Editing a minibinder against phosphoribosylpyrophosphate synthetase

The target is phosphoribosylpyrophosphate synthetase from Bacteroidota, possibly a single domain of it.

Target sequence: MKNYNSLNDALKDLRQRGYTANFKTQKVCLYCGDLDMRLDPQDFNVDESYRFPENINGVSCLLLAITSSGGLKGTLLDDYNTGPANINEAMMEKLNAHIQHAISG

Starting minibinder: LRKIIKEIMPAMSKRPEPKNPALNMEVAKKVKKVLDEKGGNLRLAIEEVRKLKEKEVAKIKDEYDREIASLLFDDAIEVLKRNQ

Folding the sequences together gives this model.
Amino acid sequence: MKNYNSLNDALKDLRQRGYTANFKTQKVCLYCGDLDMRLDPQDFNVDESYRFPENINGVSCLLLAITSSGGLKGTLLDDYNTGPANINEAMMEKLNAHIQHAISG
Amino acid sequence: LRKIIKEIMPAMSKRPEPKNPALNMEVAKKVKKVLDEKGGNLRLAIEEVRKLKEKEVAKIKDEYDREIASLLFDDAIEVLKRNQ
Repeated sequence: MKNYNSLNDALKDLRQRGYTANFKTQKVCLYCGDLDMRLDPQDFNVDESYRFPENINGVSCLLLAITSSGGLKGTLLDDYNTGPANINEAMMEKLNAHIQHAISG
Repeated sequence: LRKIIKEIMPAMSKRPEPKNPALNMEVAKKVKKVLDEKGGNLRLAIEEVRKLKEKEVAKIKDEYDREIASLLFDDAIEVLKRNQ
């Protein structure tokens, strides 16, 4: 487990380790805007997860390091918009343990 | 519909790690842009990516990364060729 002092430090280190794509969650997949590429739930894994207590509004920041089966590596910065209303069951299953850590913290 | 871009990153992953950790992604993005601009016309895209390779590789100051970038563009070109 790595200790990062801030979100920015974590992002810099992950980028240096090759996590250079920027992922966003969609209902059925992860989306990489730079390549207009979608990763289905079976095609990616979460390698690392980090939580940062970011702000006075009580919202913590979840950062996931993700590798696809095709070798694309990137980060997902989640601001708690990945609930059941926003993602499907297959996506929730792949992300759930890491989302639950952020929520229950 | 075929997603040729999905094949590019795997094809490039066999190369040694560049000093610039974003190099593979940068190459993939530039090849995607060419493919989009040519409307999926692979013959035209291959011709344009060859020109792009010469231009972009020449900009790289670090000799090690320059050699890797050249190989990465060649890998991308091979992906385009096999989907022709």

Every structure here is predicted, and every verdict on binding is computed from those structures rather than measured.

The first step is A28K. In the starting design, our initial incumbent, A28 lies in the binder's second helix and just brushes the target's L35. The variant is predicted to bind far worse, and no reliable pose emerges. A likely reason is that a long, charged lysine fits poorly where a methyl group sits beside a hydrophobic leucine. The edit is dropped.

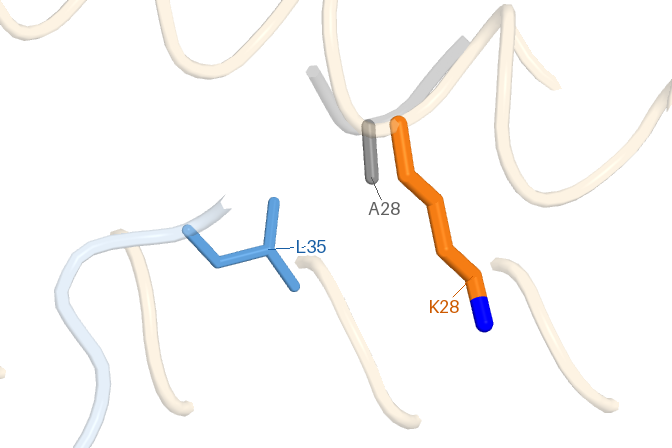
A28K, laid onto the earlier design's pose near target L35, with the old side chain gray, the new one orange and target residues blue. The close-ups each come from a single predicted structure, whose polar contacts are dashed; the text goes by what most predictions agree on, which may be fewer bonds.

Next comes P21S, in the loop before the second helix, where the proline rests against the target's R15 and Q16. The variant ranks lower, and its placement on the target becomes uncertain. Proline both restricts the backbone and offers a nonpolar ring for packing, and serine probably replaces neither service. P21 stays.

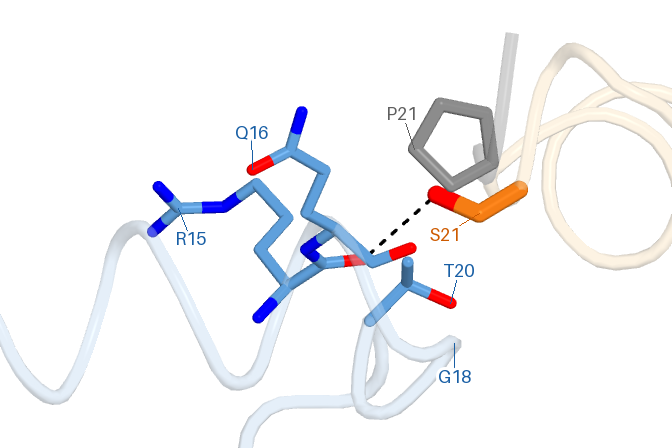
P21S, shown with target R15, Q16, G18 and T20.

A22E changes the neighboring residue, near the start of the second helix, where alanine only grazes the target's R15 and T20. This edit is expected to enhance affinity. The glutamate forms a salt bridge with R15 and packs against T20, so the gain plausibly comes from a side chain that is long enough to reach the arginine and opposite to it in charge. A22E joins the incumbent.

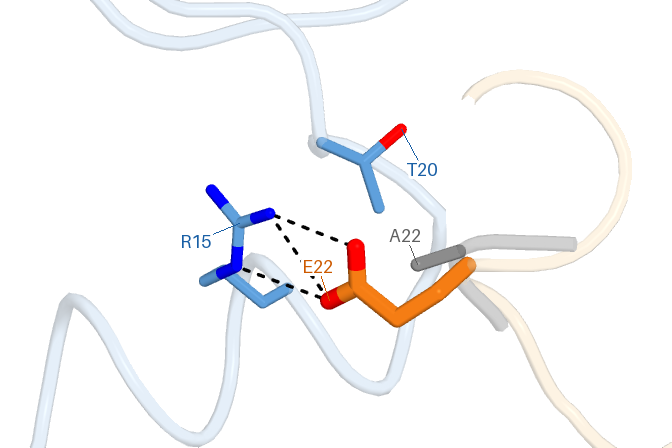
A22E, shown with target R15 and T20.

I5S takes us to the first helix, where the isoleucine leans on the target's L35. The result is a much poorer predicted binder, with no dependable pose. Serine is small and polar, and it presumably leaves uncovered a hydrophobic surface that isoleucine shields from water. The incumbent is unchanged.

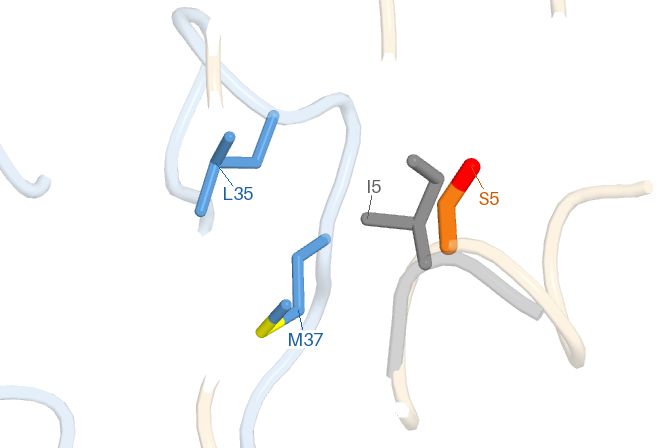
I5S, laid onto the earlier design's pose, with target L35 and M37.

One residue along, K6R replaces a lysine that lies against the target's M37. The two designs rank about level. Arginine makes only slight contact with M37, but it preserves the positive charge and the long side chain, which may be why the exchange matters so little. K6 is retained.

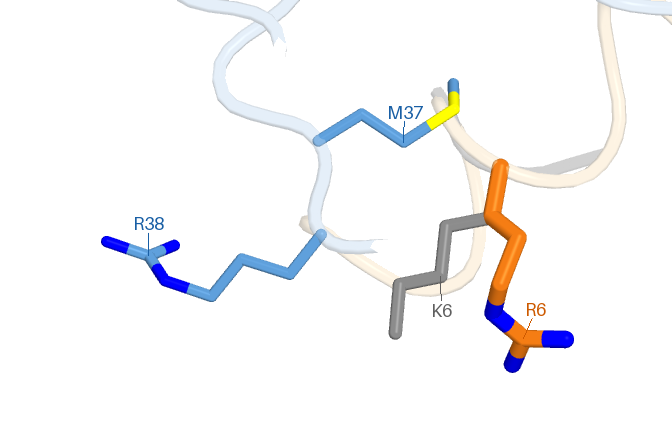
K6R, shown with target M37 and R38.

The next step pairs two edits in the first helix, P10A/S13R. P10 packs against G70 in a target loop, and S13 lightly touches the same glycine. The pair is inferior by the score. A10 now hardly reaches G70, while R13 packs on the target's G71. Elsewhere, the binder's I5 gains contact with target M37, but its M9 loses target L72 and its R2 loses a salt bridge to target D36. Those losses may outweigh the gains, though we cannot say which edit causes them. Neither is kept.

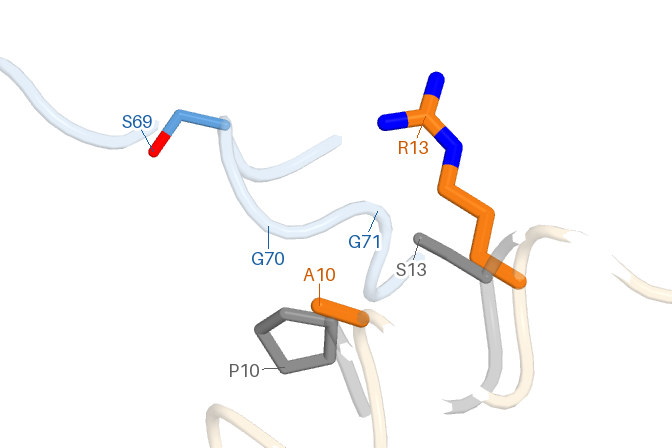
P10A/S13R, shown with target S69, G70 and G71.

M9Y/A28W places an aromatic residue in each helix. In the incumbent, M9 contacts the target's L72 and A28 sits against its L35. The variant is predicted to bind far worse, and the complex cannot be placed with confidence. Crowding is a reasonable guess, since both rings are bulky and rigid. Tryptophan's size would fit the earlier result with lysine at position 28, but tyrosine could also be responsible. Both edits are discarded.

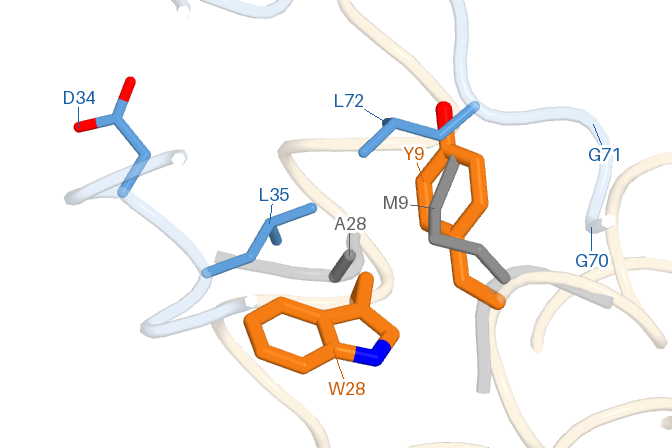
M9Y/A28W, shown with target D34, L35, G70, G71 and L72.

I5L exchanges the isoleucine that touches the target's L35 for its isomer. The variant is superior by the score. Leucine reaches both L35 and M37, and its neighbors adjust: the binder's K6 makes a hydrogen bond to the backbone of target R38, S13 meets target G71, and M9 trades target L72 for L35. Leucine branches one carbon farther from the backbone and favors helices more than isoleucine does, and either property might seat this helix better. I5L is carried forward alongside A22E.

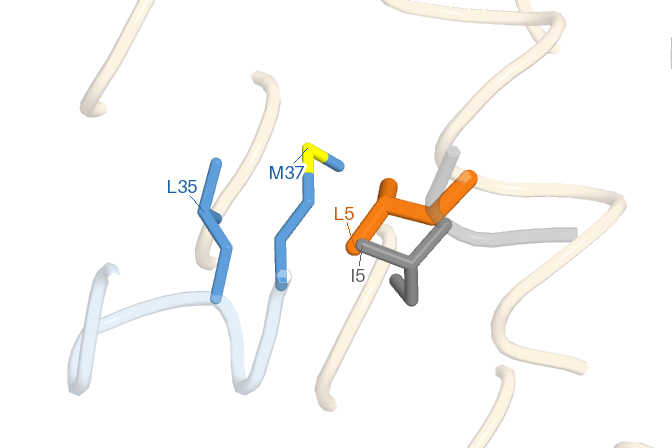
I5L, shown with target L35 and M37.

M9I/P10M alters two adjacent residues of the first helix. At this point M9 rests on the target's L35 and M37, and P10 on its G70. The pair is a better predicted binder. I9 packs against the target's L72, while M10 keeps the contact with G70. Isoleucine may fit the leucine well, and removing a proline may relieve strain in the helix, but this step cannot divide the credit. Both edits enter the incumbent.

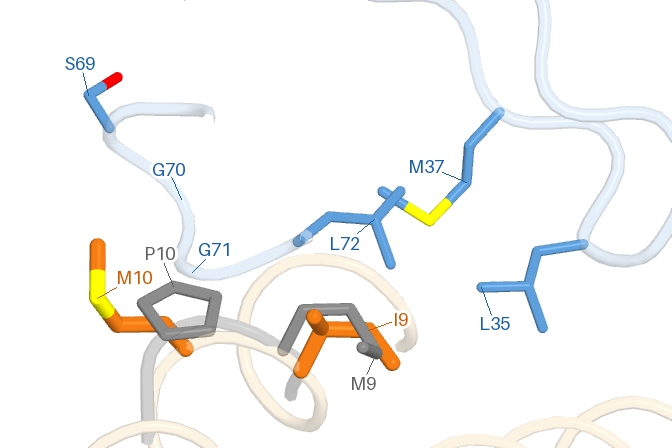
M9I/P10M, shown with target L35, M37, S69, G70, G71 and L72.

L5I/I9M returns two positions to their starting residues. In the incumbent, L5 packs against the target's M37 and I9 against its L72. The reversal is expected to reduce affinity. I5 only skims M37, M9 turns to the target's L35, and the binder's S13 loses its contact with target G71. All four residues involved in the exchange are hydrophobic, which suggests that shape matters here as well as chemistry, although the two effects are not separated. L5 and I9 remain.

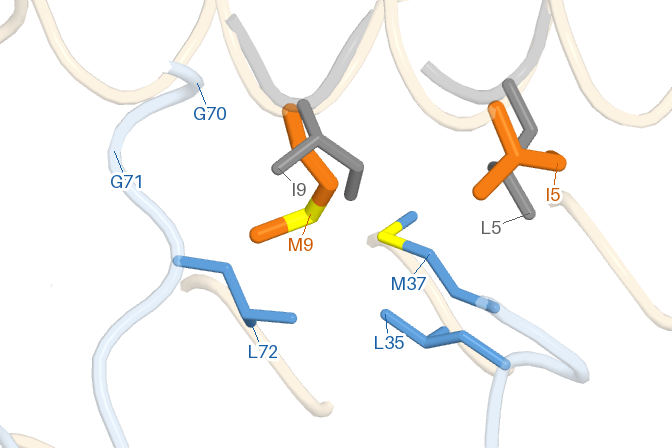
L5I/I9M, shown with target L35, M37, G70, G71 and L72.

With M10R, a charged residue replaces the methionine lying against the target's G70. Predicted binding is essentially unchanged. Arginine makes only a glancing contact with the glycine, so close packing at this spot seems to contribute little. The incumbent keeps M10.

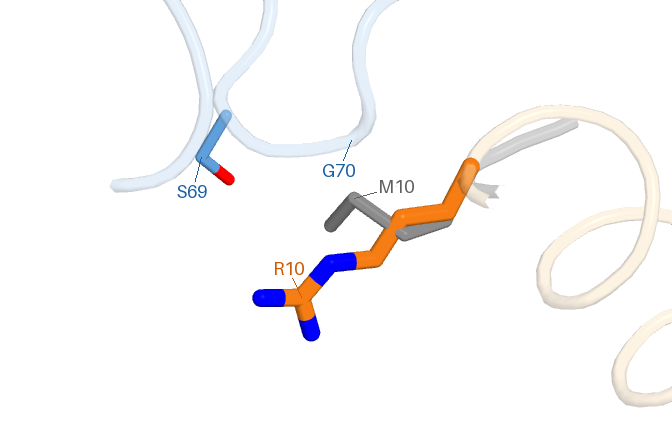
M10R, shown with target S69 and G70.

I9H edits the isoleucine that contacts the target's L72. The variant ranks far lower. Histidine still packs against L72, so the contacts alone do not explain the drop. Its flat, polar ring probably suits this hydrophobic site poorly, and burying its nitrogens without hydrogen-bond partners would be costly. I9 stays.

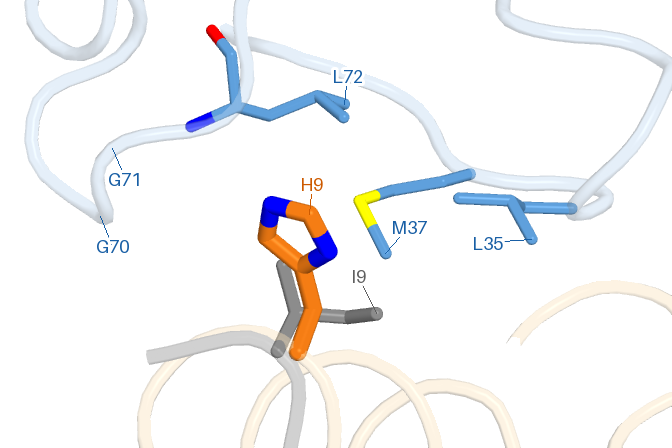
I9H, shown with target L35, M37, G70, G71 and L72.

M10N again replaces the methionine on the target's G70, now with a short amide. The score finds little to choose between the two designs. Asparagine maintains the contact with G70. Since methionine, arginine and asparagine perform alike, position 10 appears tolerant, perhaps because it is partly exposed to solvent. M10 remains by default.

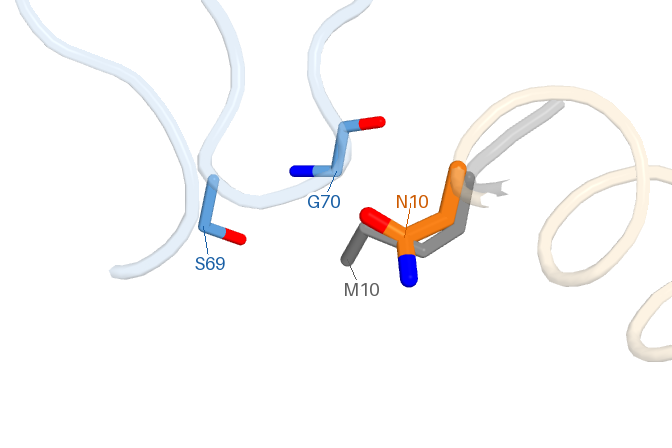
M10N, shown with target S69 and G70.

P21Q/E22N changes the junction of the loop and second helix. P21 lies against the target's R15 and Q16, while E22 forms its salt bridge with R15 and touches T20. The variant is far inferior by the score. Q21 shifts to the target's R17 and G18, and N22 keeps T20 but has no salt bridge. The binder's S13 gives up target G71 for a hydrogen bond to the backbone of G70, and its M25 gains target L72. Earlier single edits favored both proline and glutamate here, so each loss probably contributes. The incumbent stands.

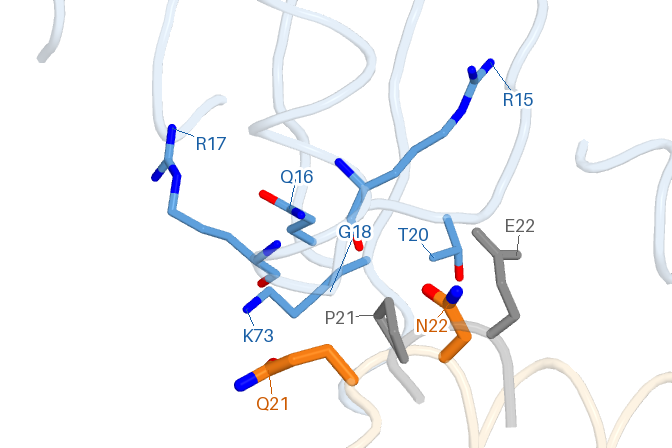
P21Q/E22N, shown with target R15, Q16, R17, G18, T20 and K73.

K29Y replaces a lysine in the second helix that packs against the target's D34. The edit is expected to leave affinity about the same. Tyrosine also packs against D34, while the binder's K32 loses contact with target D36. Although lysine beside aspartate suggests a charge pair, the positive charge appears dispensable at this position. The edit is not adopted.

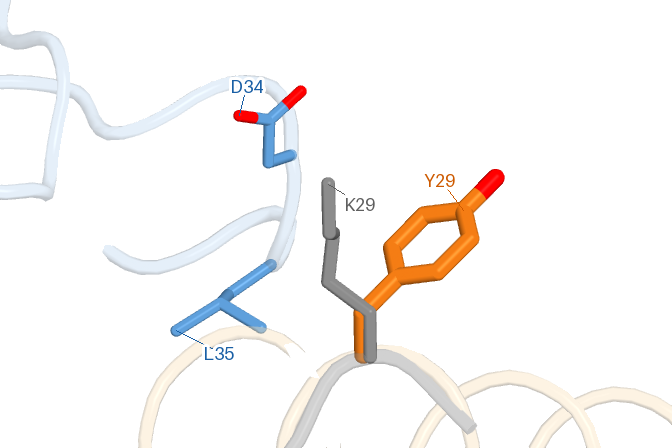
K29Y, shown with target D34 and L35.

M25Q edits a residue of the second helix that spans the target's A21, D34 and L35. The variant is predicted to bind much worse. Glutamine touches the target's T20 and A21 but loses D34 and L35. The two side chains are similar in length, so the likely problem is polarity: an amide is a poor substitute for methionine's thioether against a leucine. M25 is retained.

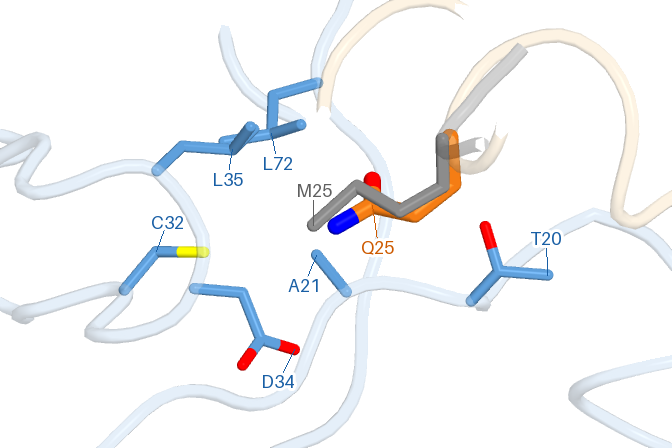
M25Q, shown with target T20, A21, C32, D34, L35 and L72.

The best design overall is the incumbent carrying I5L/M9I/P10M/A22E. It ranks far higher than the starting design, and its interface is predicted with confidence.

Final sequence: LRKILKEIIMAMSKRPEPKNPELNMEVAKKVKKVLDEKGGNLRLAIEEVRKLKEKEVAKIKDEYDREIASLLFDDAIEVLKRNQ

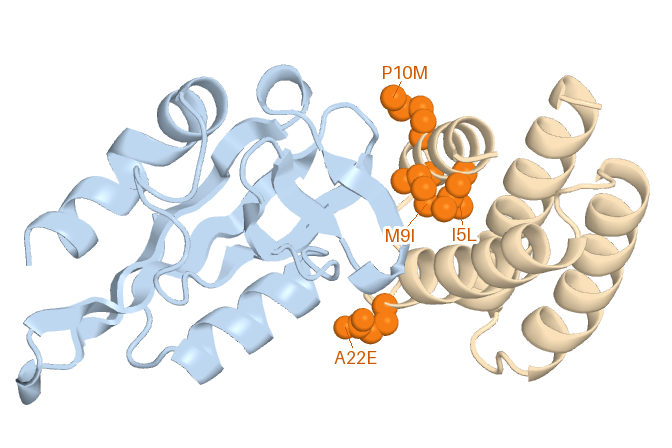
The whole final complex, with the target pale blue, the binder pale orange and the side chains that differ from the start as orange spheres.

For this target, the predictions favor nonpolar side chains over the surface formed by its L35, M37 and L72. The binder supplies leucine at 5, isoleucine at 9 and methionine at 25, with a small alanine at 28. Around the target's R15, Q16 and T20, they favor proline at binder position 21 and a glutamate at 22 that can pair with the arginine.

Other binder positions allow more freedom. Position 6 accepts lysine or arginine, position 10 accepts methionine, arginine or asparagine, and position 29 accepts lysine or tyrosine. The predictions argue against polar replacements at 5, 9 and 25, lysine at 28, aromatic rings at 9 and 28 together, and giving up the proline at 21 or the salt bridge beside it.